Binder design against a DUF3168 domain-containing protein

A proline sits between two aspartates in a loop at the edge of our site. The target is a DUF3168 domain-containing protein from Streptomycetaceae, and the site spans strands and loops rich in acidic side chains. Our 93-residue minibinder meets it with its first two helices.

Target sequence: MTIPTSTAPAARKYLFAQITQQITEDPLSSRSSLLIAYDDIGTDAEDDVIIVGSVTRQFGVNSMVGSGGGGWLDERYNIAVTIDVFRGGDDPAAVFDRACLLLDQVCAIVRADPTLGGAVLTARPMTSQTEGEWDPDASGRHSVVNLDIECYARI

Starting binder: SPEFPGLSEEEKEERREELKKKARNLYRAARIKMFDLKDLAVRKRLKEELFAVAAAFYKQLPLTDSPDELFEEYVRAVRPVLKRLEEAKAAEQ

Predicted complex (target, then binder):
């Protein structure tokens, strides 16, 4: 008996591995700090953070094809990637520019392989939202990005 | 150094800076989880609550002789915000 299984674990792992491999620390920062995290950032976050985060799944059946019970199910979900750039001082443009660069790099990874290593049929960057804000200490600025990568697969 | 009152002024400032960094990391972790909510109005309210909790910590940090206790109070104050976040996420399902 073969049980259909979600493609989301393989898609998340591939995306995390590619982000870790391809995206590097800020060359303009003497601190050279970047954390790439799977699921959550814990207590040791760096000034630049990328999180391959939550999955929001939608279940559906597209068609059942074949004799003997062979077929497939539609699987649709979003993988959230969150970017948080912090710098001391009051330079909102610098944090925004760095966050946009990181966002562009994540999007480029997905566009370079829209199957996410064969885990899905299609993946694409779908929506993003960026918010600029002061740190509660008033010691610096954040630029926080949430990106949804829309994934479609048949299982 | 295990005990804050016995530290030099330089060591005290180092401990305060260390706790500020830990507090920022906790704030960022909680703030990021709020993108799990689709309801923008609820997300904004929870963000404001979290910000106020963190801001209170930073305001008191230079004034206290017990900064580690203050930090633990901050951690405890964040928990109800995260609980309300989880309840709001569940309500969206």
């Amino acid at each position: 008996m073969t049980i259909p299984t979600s493609t989301a674990p393989a898609a998340r792992k591939y995306l995390f591995a590619q982000i870790t491999q391809q995206i590097t620390e800020d060359p303009l920062s003497s601190r050279s700090s970047l954390l790439i995290a799977y699921d959550d950032i814990g207590t040791d976050a760096e000034d630049d953070v990328i999180i391959v985060g939550s999955v929001t799944r939608q279940f559906g059946v597209n068609s059942m094809v074949g004799s003997g019970g062979g077929g497939w199910l539609d699987e649709r979900y979003n993988i959230a990637v969150t970017i948080d750039v912090f710098r001391g001082g009051d330079d909102p443009a610098a944090v925004f520019d760095r966050a946009c660069l990181l966002l562009d790099q994540v999007c480029a990874i997905v566009r370079a392989d829209p199957t996410l290593g064969g885990a899905v049929l299609t993946a694409r960057p779908m929506t993003s939202q960026t918010e600029g804000e002061w740190d509660p200490d008033a010691s610096g600025r954040h630029s926080v990005v949430n990106l949804d990568i829309e994934c479609y697969a048949r299982i | 150094s295990p005990e804050f009152p016995g530290l030099s002024e330089e060591e005290k400032e180092e401990r305060r800076e260390e706790l500020k960094k830990k507090a920022r990391n906790l704030y960022r972790a909680a703030r990021i989880k709020m993108f799990d909510l689709k309801d923008l109005a609820v997300r904004k309210r929870l963000k404001e609550e979290l910000f106020a909790v963190a801001a209170a910590f930073y305001k008191q940090l230079p004034l206290t002789d017990s900064p580690d206790e203050l930090f633990e109070e901050y951690v405890r104050a964040v928990r109800p915000v995260l609980k309300r976040l989880e309840e709001a996420k569940a309500a969206e399902q």

All structures and binding outcomes here come from computation, and none has been measured. Each variant makes one change to the binder and is compared with the best design so far, initially the starting one.

1. True or false: R76→E is predicted to weaken binding. Result: False; predicted binding barely shifts. Neither side chain keeps contact with the target from this position in helix 3, which probably explains why reversing the charge matters so little. The starting design stays.

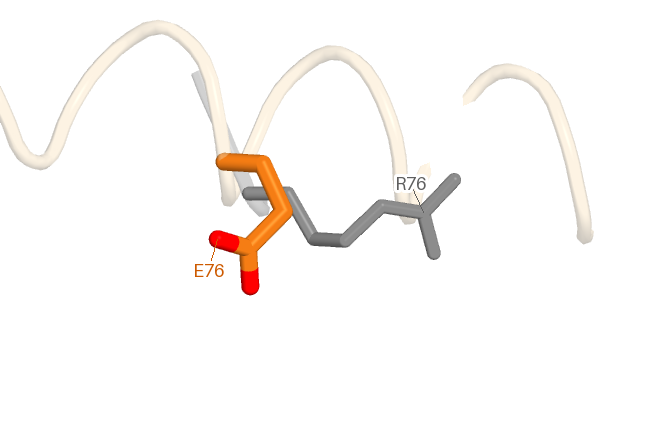
R76→E has no target residue close enough to draw; in all close-ups the old side chain is gray, the new one orange and the target's residues blue. These views use one predicted model apiece and draw its polar contacts as dashes; a bond that most other predictions lack is treated as absent in the text.

2. Is predicted binding preserved, improved or reduced following G6→E? Result: Preserved, and we keep glycine. Neither residue engages the target from this loop. Elsewhere, binder N25 gains a hydrogen bond to the backbone of target D44, and binder K33 loses its salt bridge to target D40, with little net effect.

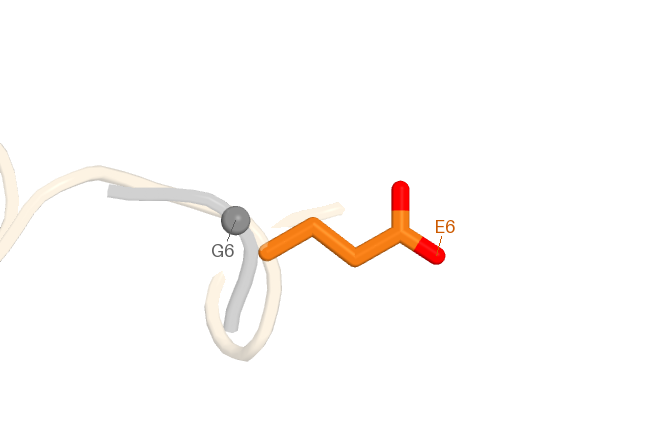
G6→E, with no target residue near enough to show.

3. Estimate whether R28→Y improves, impairs or maintains binding. Result: Likely impairs it greatly. From helix 1, arginine forms a salt bridge with target D84 and hydrogen bonds to the backbone of E46, D47 and D84. Tyrosine hydrogen-bonds to target E133 and H142 instead, and binder R24 loses its polar links too. A neutral ring seems a poor substitute for a charged group that donates hydrogen bonds in several directions. Arginine stays.

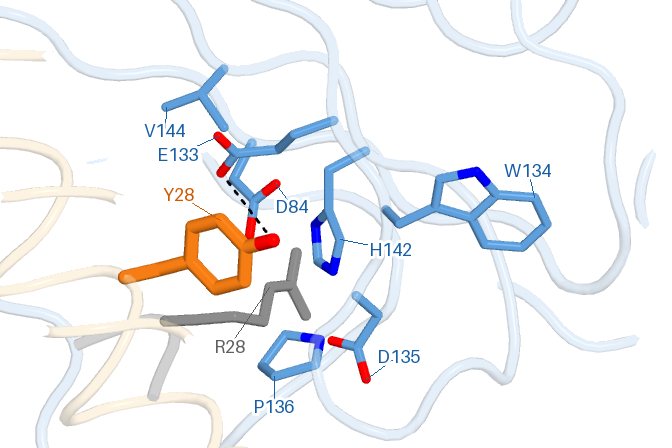
R28→Y among target residues including D84, E133, H142 and V144.

4. True or false: F51→H makes the binder weaker in the model. Result: True, so we discard it. Both rings reach from helix 2 to target P136, and histidine adds a hydrogen bond to the backbone of target W134. Its smaller, more polar ring may cover the proline less well. Binder R24 and K33 also lose their links to target S139 and D40, respectively.

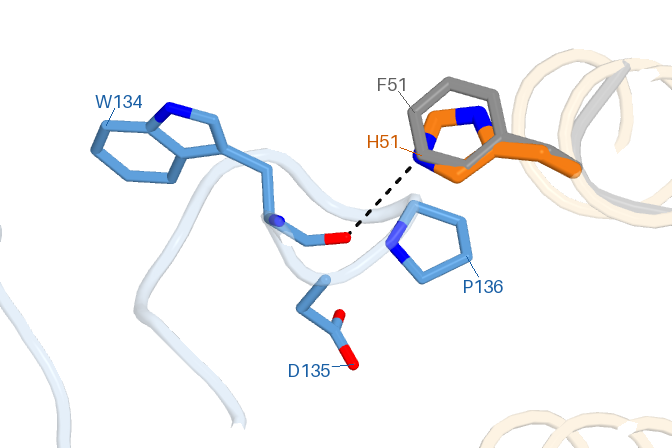
F51→H beside target W134, D135 and P136.

5. Following K20→M, is binding expected to be preserved, improved or reduced? Result: Reduced, and lysine stays. Both side chains only graze target D137 from helix 1, so the contacts do not explain the drop. Losing a positive charge near an acidic loop is one possible cause.

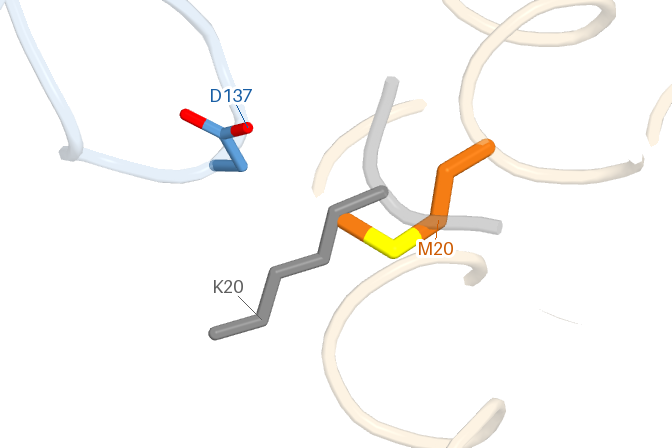
K20→M near target D137.

6. Would you expect K47→L to improve, impair or maintain binding? Result: Likely impairs it. The lysine, in helix 2, forms salt bridges with target E131 and E133, whereas leucine makes no lasting contact. Binder Y27 gains a hydrogen bond to target E133, but this apparently cannot replace the charge pairing. We keep lysine.

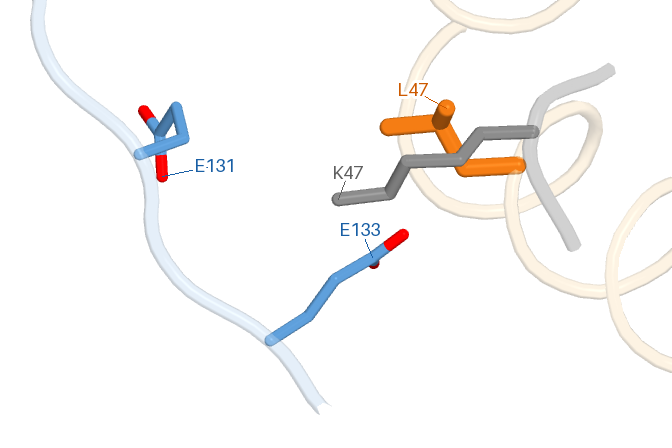
K47→L opposite target E131 and E133.

7. True or false: L40→V lowers predicted affinity. Result: False; it stays about level. Leucine in helix 2 just brushes target Q129, and the shorter valine has no regular contact. So marginal an interaction seems dispensable, but with no gain we retain leucine.

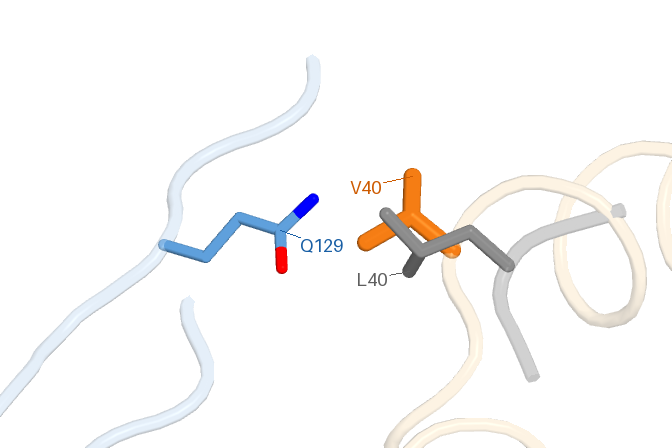
L40→V near target Q129.

8. Is modelled binding preserved, improved or reduced after R24→Y? Result: Greatly reduced. This helix 1 arginine lies against target F86, pairs with D135 and hydrogen-bonds to S139. Tyrosine touches target A45, D135 and H142 but makes neither polar link, suggesting that bulk cannot stand in for charge and hydrogen bonding here. Arginine stays.

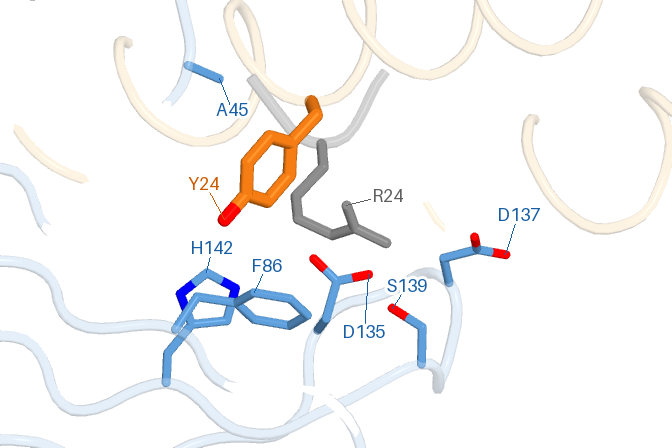
R24→Y with target A45, F86, D135, D137, S139 and H142.

9. Estimate whether I32→A improves, impairs or maintains binding. Result: Likely improves it. Isoleucine in helix 1 rests against target I51 and T82; alanine keeps only T82. Meanwhile, binder Y27 gains a hydrogen bond to target E133, and binder F35 reaches target Q129 and V145. A small, helix-favoring residue may let the helix settle more comfortably against the strands. This variant becomes the best design so far.

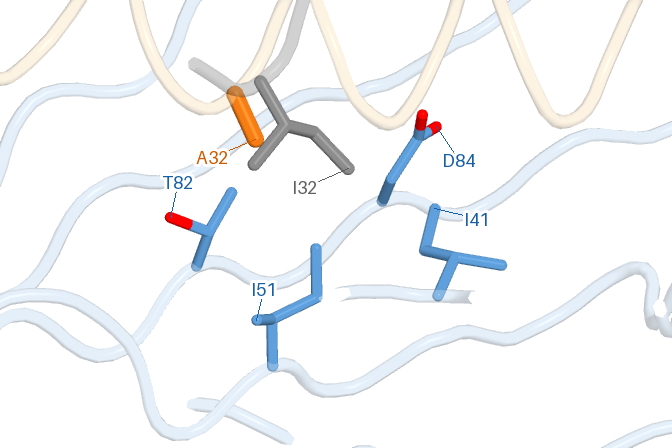
I32→A facing target I41, I51, T82 and D84.

10. True or false: Y58→A, added to the design carrying A32, is predicted to weaken binding. Result: False; predicted binding strengthens. Tyrosine in helix 2 touches target P136 and D137, while alanine touches only D137, and binder F35 loses target V145. These losses do not explain the gain, though the large ring may have crowded the loop. The best design so far now carries both A32 and A58.

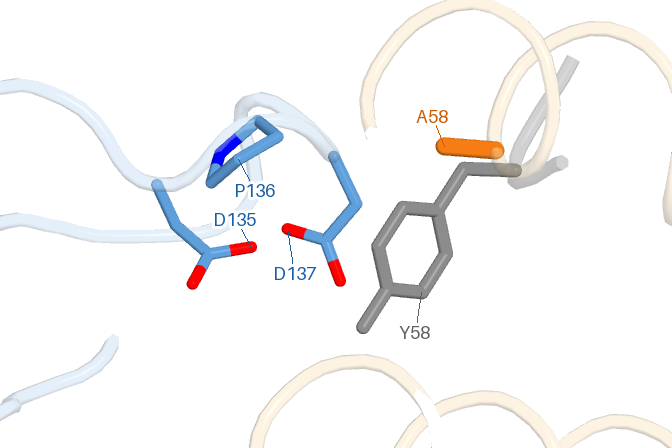
Y58→A beside target D135, P136 and D137.

11. Does A29→P leave predicted binding preserved, improved or reduced? Result: Reduced. Both residues sit against target I41, so the cause probably lies within the binder. Proline lacks the backbone amide hydrogen that a helix needs and may distort helix 1 in the middle of the interface. Alanine stays.

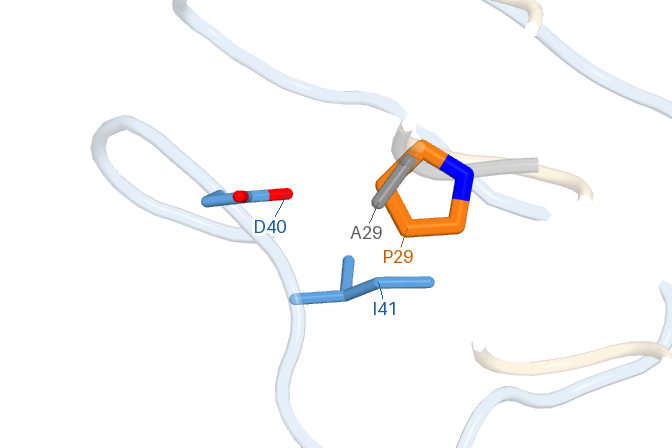
A29→P next to target D40 and I41.

12. Is F51→Y likely to improve, impair or maintain binding? Result: Likely maintains it. Tyrosine keeps phenylalanine's contacts with target D135 and P136 and adds hydrogen bonds to the backbone of W134 and D135, while binder K47 loses its salt bridge to target E131. Recalling histidine, we can infer that the six-membered ring matters more than added hydrogen bonds. We keep phenylalanine.

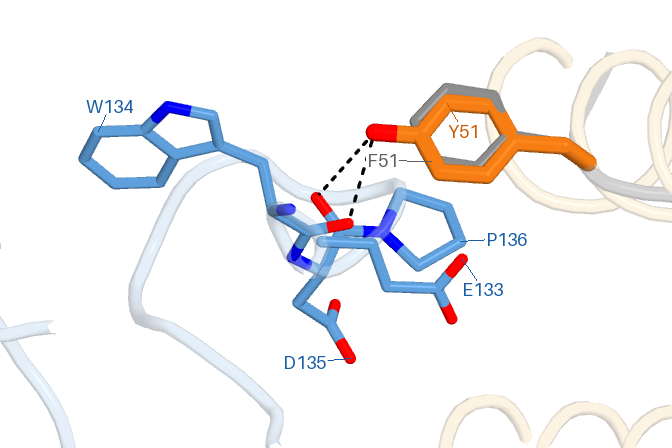
F51→Y alongside target E133, W134, D135 and P136.

13. True or false: K47→A weakens computed binding. Result: True, by a large margin. In the best design so far, this lysine pairs with target E131. With alanine, the binder cannot be placed reliably, so we have no new contacts to read. Both uncharged replacements fare worse, which suggests that the positive charge matters. Lysine stays.

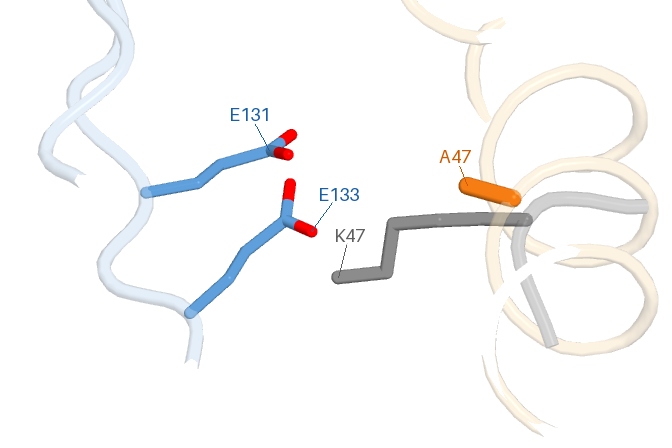
K47→A with target E131 and E133.

14. With A29→G, is expected binding preserved, improved or reduced? Result: Preserved. Alanine's contact with target I41 fades to a slight touch, and binder N25 gains a hydrogen bond to the backbone of target D44. The methyl group appears nonessential, consistent with proline's trouble being its backbone. With nothing gained, alanine remains.

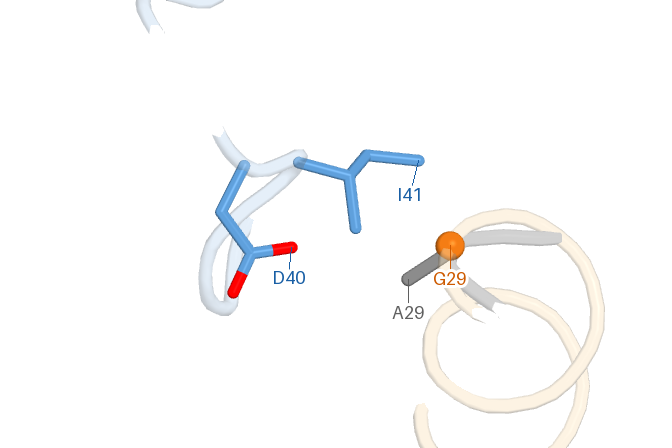
A29→G near target D40 and I41.

15. Estimate whether N25→P improves, impairs or maintains binding. Result: Likely impairs it severely. Asparagine in helix 1 nestles against target I41 and A45 and hydrogen-bonds to the backbone of T43. The proline variant yields no trustworthy binding arrangement. Proline cannot donate that hydrogen bond and may also bend the helix; we cannot separate these effects. Asparagine stays.

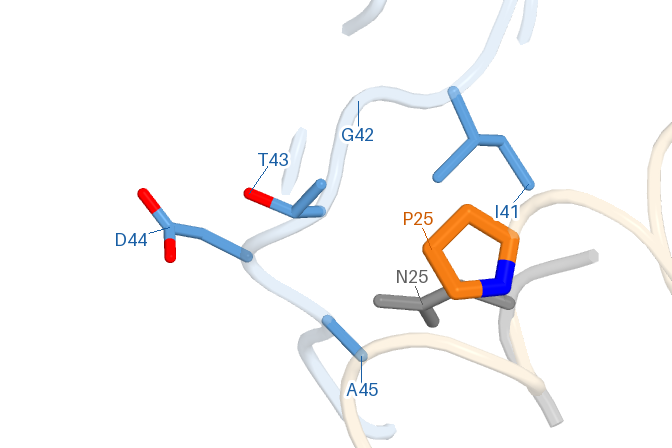
N25→P, laid onto the earlier design's pose, beside the target loop from I41 to A45.

16. True or false: R24→L reduces predicted affinity. Result: True, and sharply. Arginine now forms salt bridges with both target D135 and D137, hydrogen-bonds to S139 and lies against F86 and H142. Leucine merely skims target D135 and H142. As with tyrosine, a neutral side chain seems unable to satisfy this acidic loop, and we keep arginine.

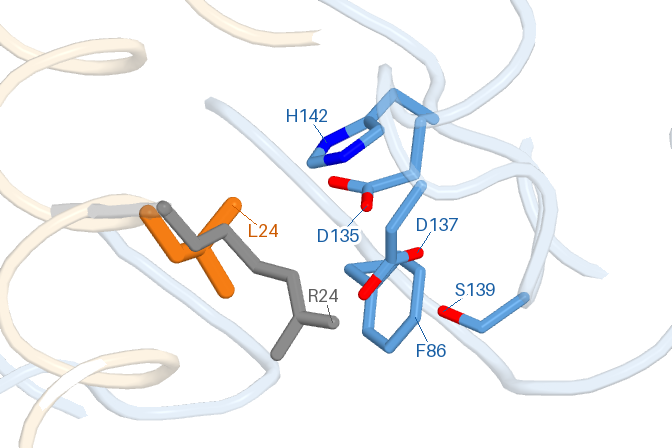
R24→L with target F86, D135, D137, S139 and H142.

17. Is computed binding preserved, improved or reduced following N25→Y? Result: Reduced, though less than with proline. Tyrosine lies along target T43, D44 and A45, trading the hydrogen bond to the T43 backbone for one to the A45 backbone and giving up contact with I41. The compact amide probably fits this loop better, and it stays.

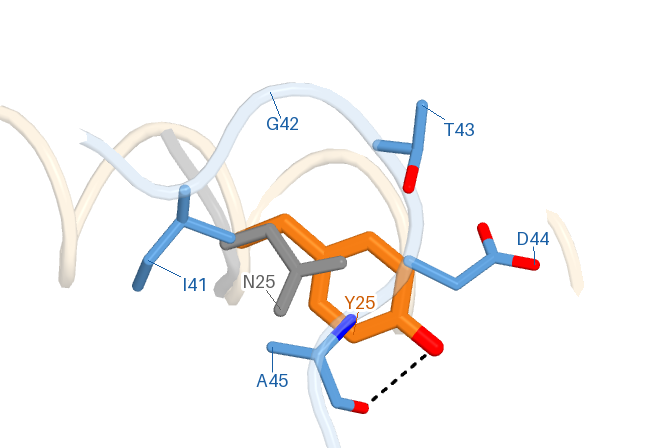
N25→Y against target I41, G42, T43, D44 and A45.

18. Would you expect R28→H to improve, impair or maintain binding? Result: Likely impairs it greatly. Histidine touches target D84, E133 and V144 and hydrogen-bonds to H142, but loses arginine's salt bridge and backbone hydrogen bonds. Binder K33 and D36 also lose their links to target D40 and S54, respectively. Like tyrosine, histidine probably lacks the necessary reach and dependable charge. Arginine stays.

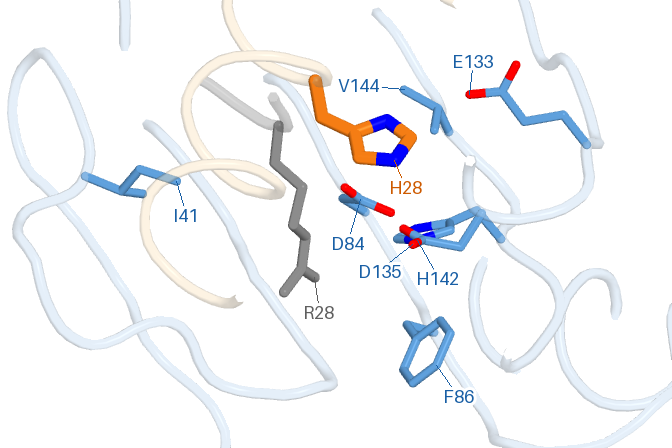
R28→H among target residues including D84, E133, H142 and V144.

The best design overall carries I32→A and Y58→A. Its interface is modelled with confidence, and it is predicted to bind far better than the starting design.

Final binder: SPEFPGLSEEEKEERREELKKKARNLYRAARAKMFDLKDLAVRKRLKEELFAVAAAFAKQLPLTDSPDELFEEYVRAVRPVLKRLEEAKAAEQ

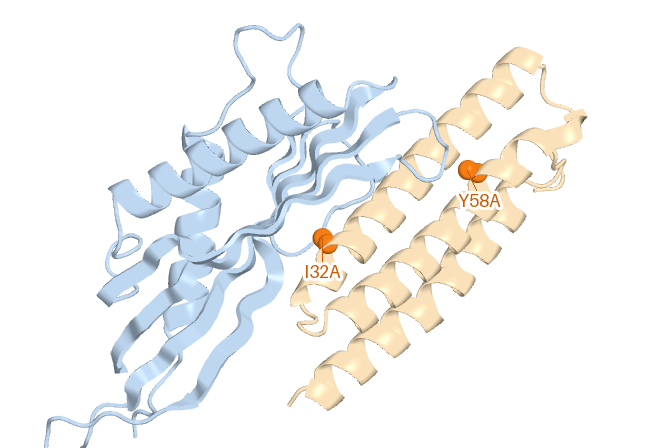
The whole final complex, with the target pale blue, the binder pale orange and the side chains that differ from the start as orange spheres.

What does this target want from a binder? Above all, the predictions favor long, positively charged side chains facing its acidic groups. Binder R24 serves target D135, D137 and S139; binder R28 serves target D84 and the backbone of E46 and D47; and binder K47 pairs with target E131. They also favor a compact hydrogen-bond donor, asparagine, at binder position 25, and phenylalanine or tyrosine at 51 over target P136. Binder Y27, R31, K33, F35, D36, R43 and A54 contribute further contacts, but their preferences remain untested.

Where space may be tight, the predictions favor small residues: alanine at binder positions 32 and 58, and alanine or glycine at 29. They argue against proline within helix 1, tyrosine at 25, histidine at 51, and giving up the positive charge at 24, 28, 47 or even the peripheral position 20.